# Design review: a minibinder against a Ferroplasmaceae thiosulfate sulfurtransferase

Target, thiosulfate sulfurtransferase from Ferroplasmaceae (possibly a single domain): MSIMNEISRRIEAILFSSKEPVKASEIAEYLNITNAEFIKAIKEISRNYENIESSLIVGQFGNSYKIKLSEEFVPVVDPFIEKEFTEKQLAMLSYIYKMNGEAISGNLRDNFGYAYKEDLEKLKKGGMVSSRKYRNTHKYKVTTEFHRKFNINKRTLRAEEQ

Starting binder, 84 residues: EKDEKVLEVAEKLKKEDKEALIQLLEIYRESKKKGYSIEKLFSEIRKRFRSSLGFSKLIFSLFIIAYYLFSSPEGEKEIEEILK

Predicted complex (target, then binder):
């Protein structure tokens, strides 16, 4: 037996299916409901997820909403997520790792071509690489998030840890 | 200067899954013979290890070692020594 009303179930379906967060006003207009009815539905969806201890939550992004994975479950799904990075981006990331914090912009250009900046920005947006100023250029290194995601050479790990 | 961080990754992979390291070296040798780019080498690794890509550390360990093999003249010799 359903414990959510039909409006809430329709909103859940929209928020689950869209690629991006959807504005409350757009959903309310589409479903011909008030903003108050929309907010009530959001609260019902969120409460039901909490009650069943779901891996899903309702994320709010300003006036927009999306159903998303709880942060706790991100590592669980990592093996099943489609390729986040291209082979060229993985090669650049591997290079930056190998350089151990000493990679500079000139090194990236020389090894990956003039268009290297597009791939580098993807790695930075993905939280895998950070930069810092160094003279008239930048130095690049892998981040703590890289180590958490791939469990490689974390300083807090024992030699035997995987 | 040697890439000791990468060699440490290879030693750990040997202890956890020696066969994966052996197969990686085989893929590299085939790629070198055929003149493959680093992107093509990485593509071949993804194809060979599709069932093993469920472990985050294993996934990137393979790519780090492969990049070392591809980019360093001593790489193949160093990995062979680890396997002995």
């Amino acid at each position: 037996m359903s414990i959510m009303n039909e409006i809430s179930r329709r909103i859940e379906a929209i928020l689950f299916s869209s690629k991006e967060p959807v504005k409350a006003s757009e959903i309310a207009e589409y479903l011909n409901i008030t903003n108050a009815e929309f907010i009530k539905a959001i609260k019902e969806i969120s409460r039901n997820y909490e009650n069943i201890e779901s891996s899903l939550i309702v994320g709010q992004f300003g006036n927009s909403y999306k159903i998303k994975l709880s942060e706790e479950f991100v590592p669980v799904v990592d093996p099943f997520i489609e390729k986040e990075f291209t082979e060229k981006q993985l090669a650049m990331l591997s290079y930056i790792y190998k350089m151990n914090g000493e990679a500079i912009s000139g090194n990236l250009r020389d090894n990956f071509g003039y268009a290297y900046k597009e791939d580098l920005e993807k790695l930075k947006k993905g939280g895998m690489v950070s930069s810092r100023k160094y003279r008239n250029t930048h130095k690049y290194k892998v981040t703590t998030e890289f180590h958490r995601k791939f469990n490689i050479n974390k300083r807090t790990l024992r030699a035997e840890e995987q | 200067e040697k890439d000791e961080k990468v060699l440490e990754v290879a030693e750990k992979l040997k202890k956890e899954d020696k066969e994966a390291l052996i197969q990686l070296l085989e893929i590299y040798r085939e790629s070198k013979k055929k003149g493959y780019s680093i992107e093509k080498l990485f593509s071949e690794i993804r194809k060979r290890f599709r069932s093993s890509l469920g472990f985050s550390k294993l996934i990137f360990s393979l790519f780090i070692i492969a990049y070392y093999l591809f980019s360093s003249p001593e790489g193949e010799k160093e990995i062979e020594e680890i396997l002995k």

The site is mostly helical, covering target residues from Phe85 to Asn100 and a second stretch around Phe150. From binder helix 3, Phe42 rests on target Glu87, Leu90 and Ala91, while Arg46 forms a salt bridge with Glu87. From binder helix 4, Phe60 sits among target Leu90, Leu93, Phe146, Phe150 and Ile152, and Tyr67 lies against target Ser94, Tyr95 and Lys98. Binder helix 1 reaches target Tyr97 and Asn100 through Lys5.

All structures and binding effects here are computed, not measured. Each round makes swaps in the parent sequence, meaning the best binder up to that point.

## Round 1: Val9Leu/Glu16Pro

Carrying Val9Leu/Glu16Pro, the binder is predicted to interact far more weakly than the parent sequence. Both positions lie in helix 1, where Val9 grazes target Tyr97 and Ile152 and Glu16 makes no lasting contact. The variant has no reliable pose. Proline may disrupt the helix, though its effect cannot be separated from that of the larger leucine.

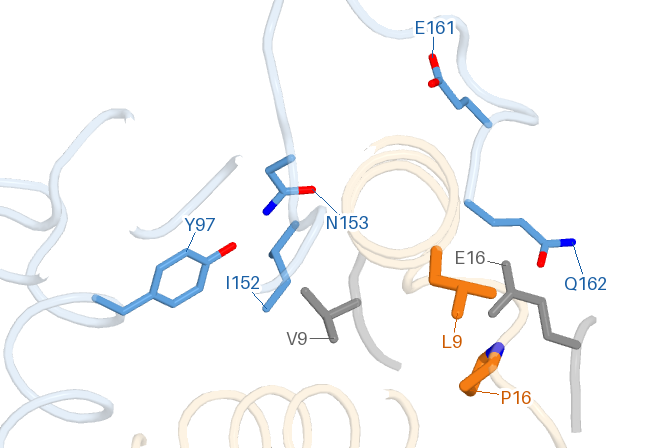
Val9Leu/Glu16Pro overlaid on the parent pose near target Tyr97 and Ile152, with old side chains gray, new ones orange and target residues blue. Each close-up shows one of several predicted models, with close polar atoms joined by dashes; the discussion ignores those that don't recur across predictions.

## Round 2: Phe42Lys/Arg46Lys

The Phe42Lys/Arg46Lys variant looks like a far worse binder than the parent sequence in the prediction. In helix 3, Phe42 covers target Leu90 and Ala91, and Arg46 both pairs with target Glu87 and hydrogen-bonds to the Phe85 backbone. The variant cannot be placed with confidence. Lysine plausibly makes a poor cover for nonpolar surface and an incomplete substitute for arginine's branched tip.

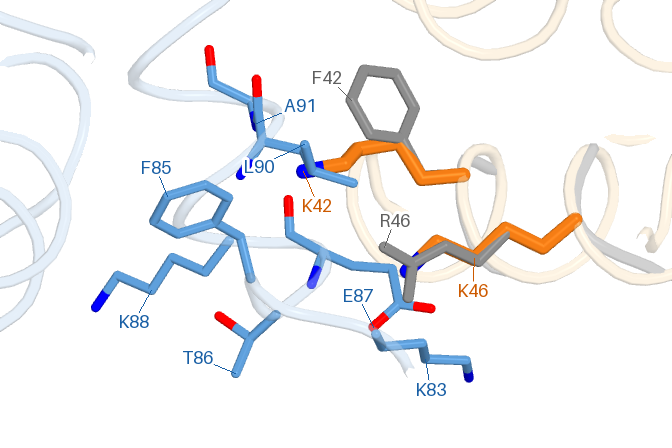
Phe42Lys/Arg46Lys overlaid on the parent pose, with target Phe85, Glu87, Leu90 and Ala91.

## Round 3: Ser56Ile/Phe60Arg

What Ser56Ile/Phe60Arg does to predicted binding is reduce it sharply. In helix 4, Ser56 only brushes target Lys149 and Phe150, whereas Phe60 occupies the target's cluster of leucines and phenylalanines. No dependable pose emerges, most likely because burying a charged arginine there is costly.

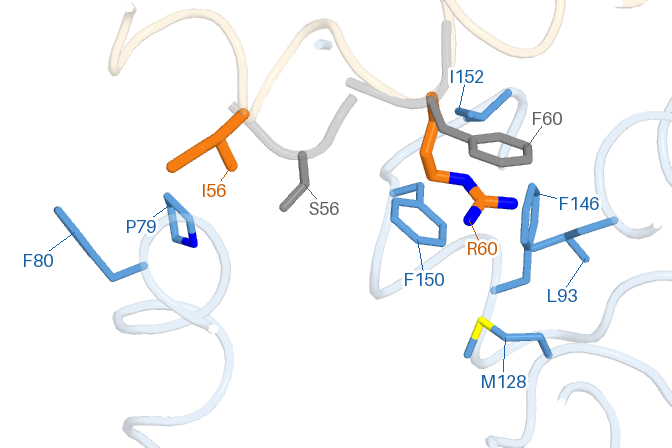
Ser56Ile/Phe60Arg overlaid on the parent pose, with target Leu93, Phe146 and Phe150.

## Round 4: Gly54Lys/Ser56Arg

There is reason to expect that Gly54Lys/Ser56Arg leaves binding about as strong as before. Binder loop position 54 has no stable contact either way, and Arg56 gives up serine's faint touch. The pose shifts, settling binder Val9 on target Tyr97 and binder Ile64 on target Phe146. The new charges seem tolerated because they stay off the interface, and the parent sequence is retained.

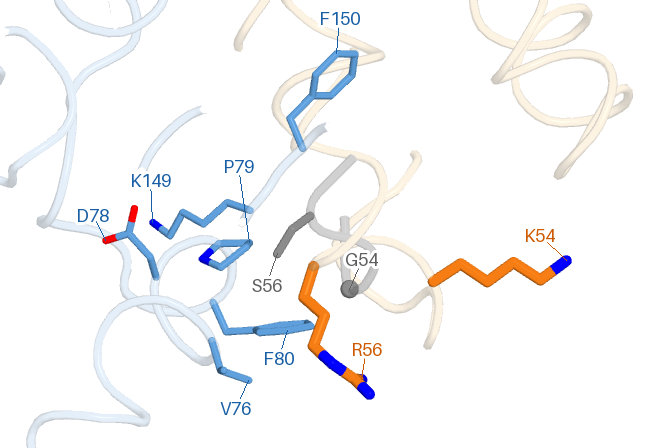
Gly54Lys/Ser56Arg with target Asp78, Phe80, Lys149 and Phe150.

## Round 5: Lys12Gln/Ser52Lys

Carrying Lys12Gln/Ser52Lys, the binder forms a modelled interaction stronger than that of the parent sequence. Lys12 in helix 1 skims target Asn151, Gln12 has no regular partner, and loop position 52 has none before or after. The contacts do not explain the gain. Both swaps are carried forward.

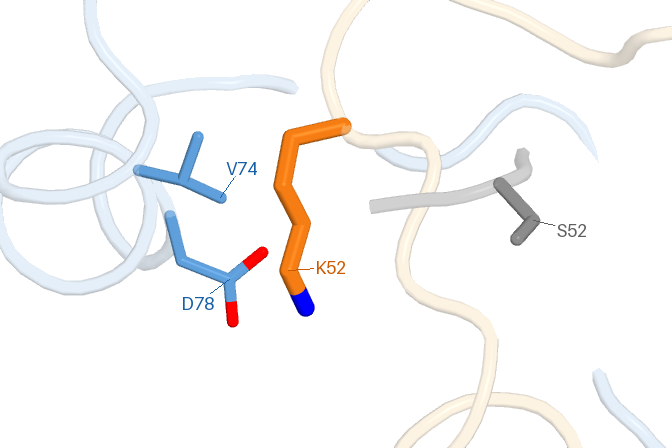
Ser52Lys near target Val74 and Asp78, with the old binder overlaid on the new pose.

## Round 6: Lys57Tyr/Ile64Arg

The Lys57Tyr/Ile64Arg variant is computed to be a much worse binder than the parent sequence. These helix 4 residues both meet aromatic rings, Lys57 at target Phe150 and Ile64 at target Tyr97. The variant lacks a trustworthy pose, so either a charge replacing isoleucine's nonpolar packing or the bulk of tyrosine could be responsible.

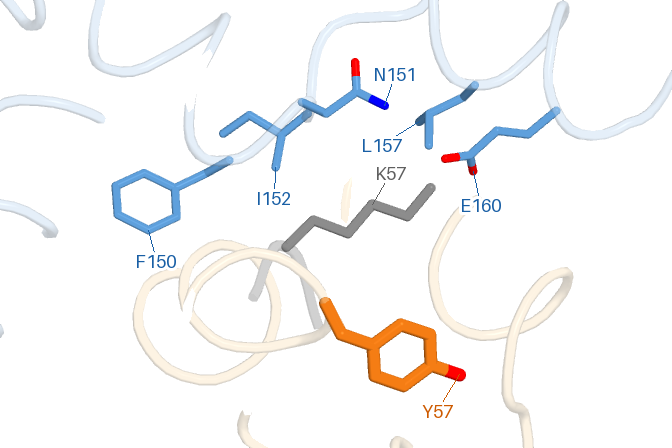
Lys57Tyr overlaid on the parent pose, with target Phe150, Asn151 and Ile152.

## Round 7: Arg46Lys/Tyr68Leu

The expected effect of Arg46Lys/Tyr68Leu is to reduce binding. Lys46 keeps the salt bridge to target Glu87 but loses the hydrogen bond to the Phe85 backbone. In helix 4, Leu68 lies against target Tyr97 and Lys98, where tyrosine hardly reaches Lys98. The pose moves, adding hydrogen bonds from helix 1 to Tyr97, while binder Ile38, Glu39 and Phe42 come away from target Ala91, Lys88 and Leu90 respectively. The losses along helix 3 appear to outweigh the gains.

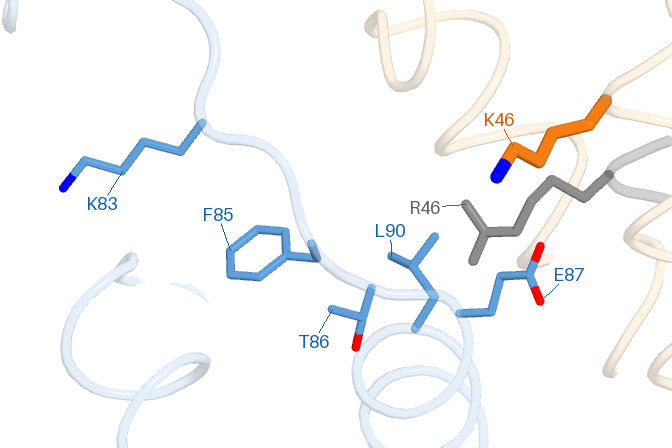
Arg46Lys with target Lys83, Phe85 and Glu87.

## Round 8: Glu39Asp/Arg46Leu

There is reason to expect that Glu39Asp/Arg46Leu makes binding far weaker. Glu39 in helix 3 lies along target Glu87 and Lys88, and aspartate has less reach. Leucine can supply neither the salt bridge nor the side-chain hydrogen bonding of Arg46, which may be why no convincing pose is found.

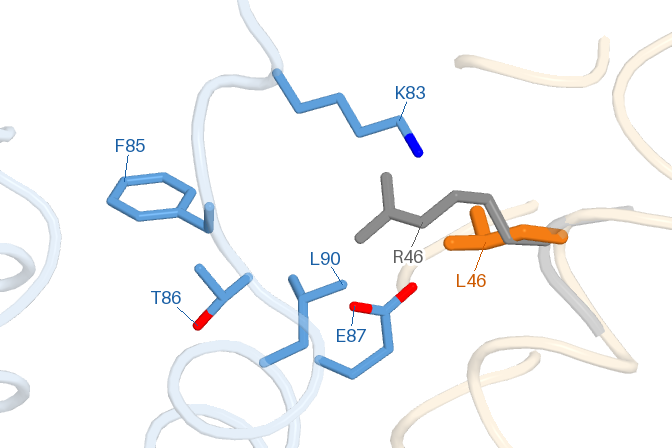
Arg46Leu overlaid on the parent pose, with target Phe85, Glu87 and Leu90.

## Round 9: Val9Asn/Tyr68Asp

With Val9Asn/Tyr68Asp, the binder's predicted interaction is far weaker than that of the parent sequence. In the parent, Val9 now rests on target Tyr97, and Tyr68 lightly meets target Lys98. The variant's placement is uncertain. Asparagine and aspartate both remove nonpolar surface and are poor helix formers, so packing or the binder's fold may suffer.

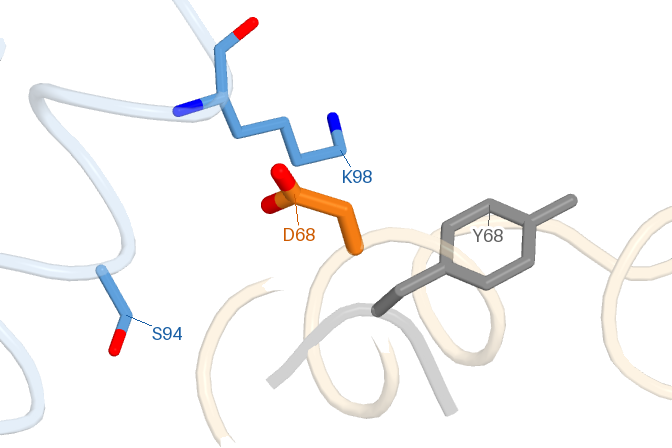
Tyr68Asp overlaid on the parent pose, with target Ser94 and Lys98.

## Round 10: Glu16Met/Lys57Trp

As modelled, Glu16Met/Lys57Trp looks like a worse binder than the parent sequence. Position 16 stays without a firm contact. Trp57 trades lysine's packing against target Phe150 for a backbone-to-backbone hydrogen bond with that residue and contact with target Asn151. The trade may be unfavorable, but the contacts alone do not settle the cause.

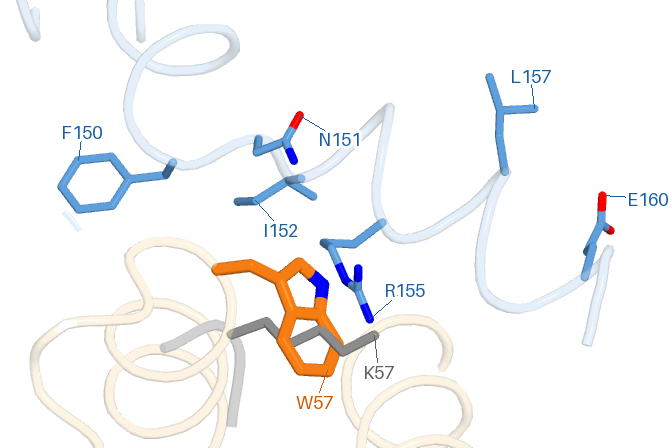
Lys57Trp with target Phe150, Asn151 and Arg155.

## Round 11: Glu39Trp/Phe63Lys

What Glu39Trp/Phe63Lys does to computed binding is reduce it greatly. Tryptophan brings a large ring to the spot where Glu39 meets target Glu87 and Lys88. Lysine puts a charge in helix 4 where Phe63 leans on target Leu90. Either mismatch could account for the absence of a well-defined pose.

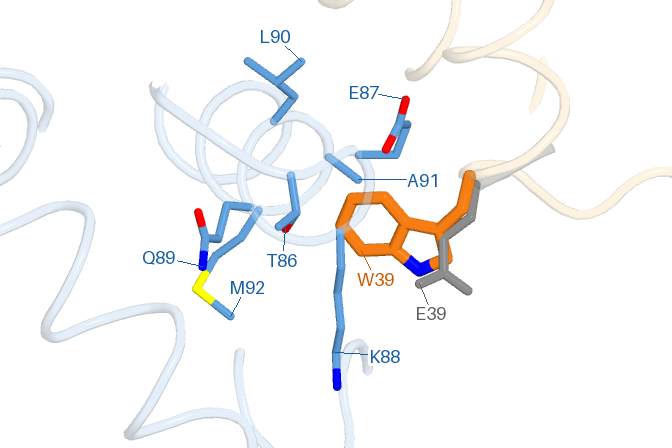
Glu39Trp overlaid on the parent pose, with target Glu87, Lys88 and Ala91.

## Round 12: Glu8Thr/Arg46Leu

Glu8Thr/Arg46Leu can be expected to make binding far weaker. Glu8 in helix 1 has no persistent target contact, while leucine again removes the arginine that holds target Phe85 and Glu87. No reliable pose results. Large losses alongside different partner swaps point toward Arg46Leu, although it is not tested alone.

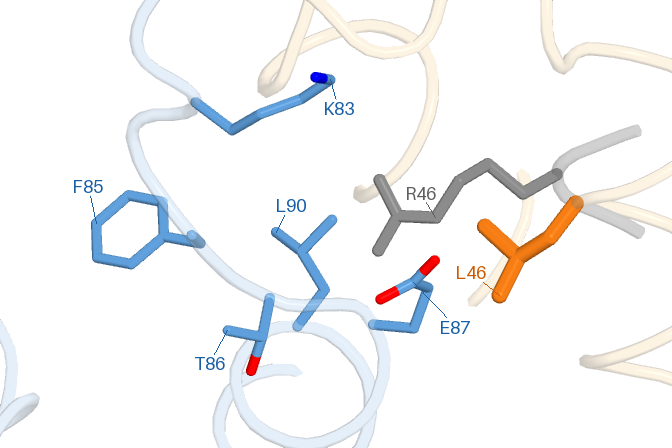
Arg46Leu with target Lys83, Phe85 and Glu87.

## Round 13: Lys57Glu/Phe63Ala

Carrying Lys57Glu/Phe63Ala, the binder forms a predicted interaction that roughly matches that of the parent sequence. Glu57 still lies against target Phe150, suggesting that the sign of the charge matters little. Ala63 gives up target Leu90 but makes a backbone hydrogen bond to target Ser94. Binder Phe60 and Ile64 pick up target Phe85 and Ser94 respectively, perhaps compensating. Neither swap is kept.

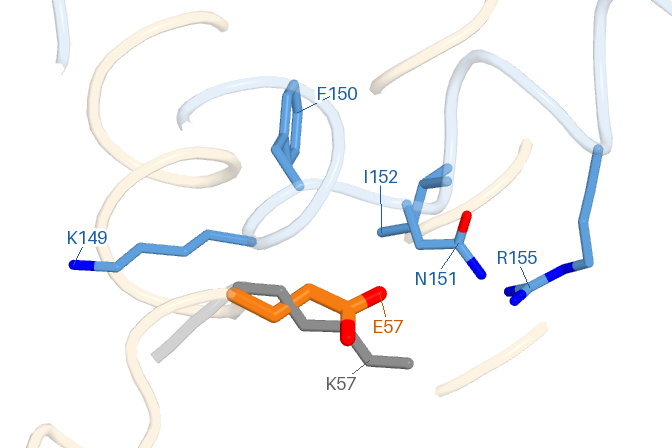
Lys57Glu near target Phe150 and Asn151, with the old binder overlaid on the new pose.

## Round 14: Glu8Arg/Arg46Met

The Glu8Arg/Arg46Met variant looks, by computation, like a worse binder than the parent sequence. Arg8 finds no consistent partner. Met46 lies against target Glu87 and Leu90 without arginine's polar bonds. As the pose shifts, binder Ser43 hydrogen-bonds to Glu87 and binder Lys5 to the target Tyr97 backbone, but the same helix 3 packing is lost as in round 7. The repetition suggests that Arg46 helps seat this helix.

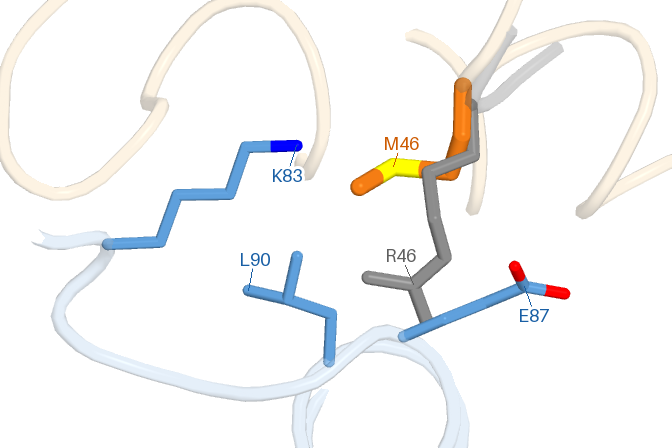
Arg46Met near target Lys83, Glu87 and Leu90, with the old binder overlaid on the new pose.

## Round 15: Arg46His/Lys57Phe

Relative to the parent sequence, Arg46His/Lys57Phe cuts predicted binding severely. Histidine is shorter than arginine and mostly neutral, so it probably cannot bridge target Phe85 and Glu87. Phenylalanine replaces the flexible chain beside target Phe150 with a rigid ring. The pose is unresolved, and both swaps may contribute.

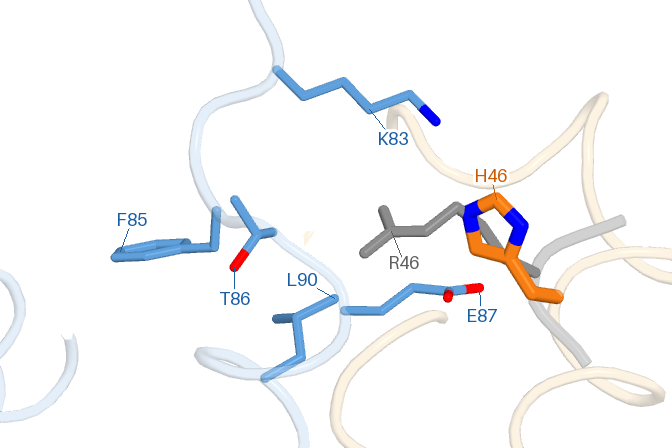
Arg46His with target Phe85, Glu87 and Leu90.

## Round 16: Lys5Arg/Phe63Val

There is reason to expect that Lys5Arg/Phe63Val makes binding far stronger. Arg5 keeps lysine's contacts with target Tyr97 and Asn100, adds hydrogen bonds to the backbone of target Tyr97 and Lys98, and bonds through its own backbone to target Asn153. The smaller Val63 still touches target Leu90. In the shifted pose, binder Ile59 also reaches Leu90, and binder Phe60 gains target Phe85 and Met128.

Arginine plausibly suits the exposed carbonyls at the end of the target helix, while valine may let helix 4 settle closer. Their shares cannot be separated, and both swaps are kept.

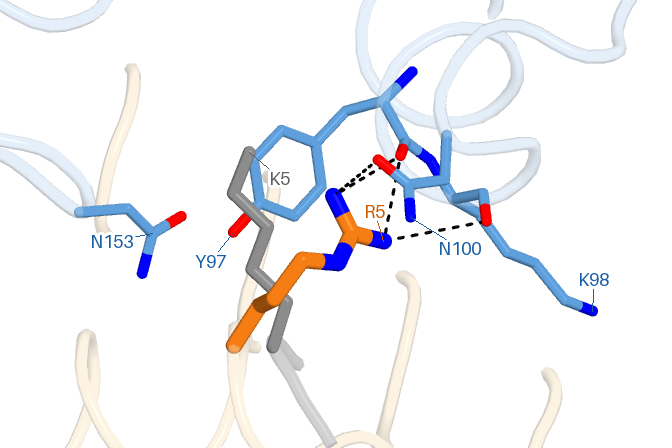
Lys5Arg with target Tyr97, Lys98, Asn100 and Asn153.

## The resulting design: Lys5Arg/Lys12Gln/Ser52Lys/Phe63Val

The best design combines rounds 5 and 16. It is predicted to bind far better than the starting binder, with a confidently modelled interface.

Final sequence: EKDERVLEVAEQLKKEDKEALIQLLEIYRESKKKGYSIEKLFSEIRKRFRSKLGFSKLIFSLVIIAYYLFSSPEGEKEIEEILK

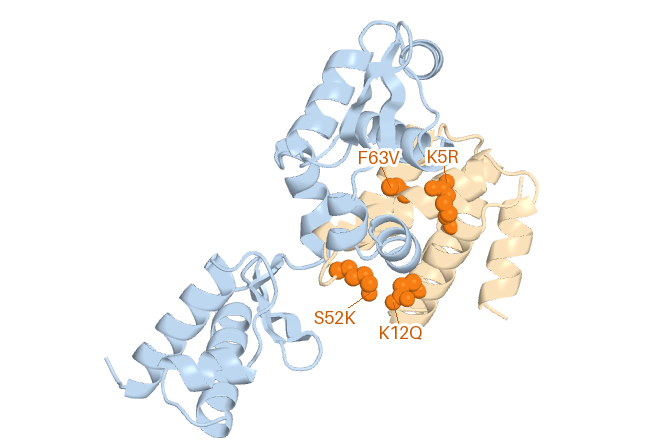
The whole final complex, with the target pale blue, the binder pale orange and side chains that differ from the start as orange spheres.

## What this target wants from a binder

The predictions favor a nonpolar center with polar anchors on either side. Binder Phe42, Ile59, Phe60 and Val63 gather around target Leu90, while binder Ile64 and Tyr67 extend the packing toward target Tyr97 and Lys98. Every variant with a positive charge at binder position 42, 60, 63 or 64 fares far worse, though each carries a second swap. Position 63 needs no ring, since both alanine and valine are accommodated.

The best-supported anchor is binder Arg46, which engages target Glu87 and the Phe85 backbone together. Variants with lysine, methionine, leucine or histidine there all lose predicted binding. On the other side, the models favor binder Arg5, tested together with Val63, reaching the backbone of target Tyr97 and Lys98.

Binder position 57 accepts a flexible chain of either charge, whereas all variants with an aromatic there do worse. Gln12 and Lys52 are favored as a pair, for reasons the contacts do not reveal. The predictions also caution against poor helix formers in the binder's helices, even at positions that hardly meet the target.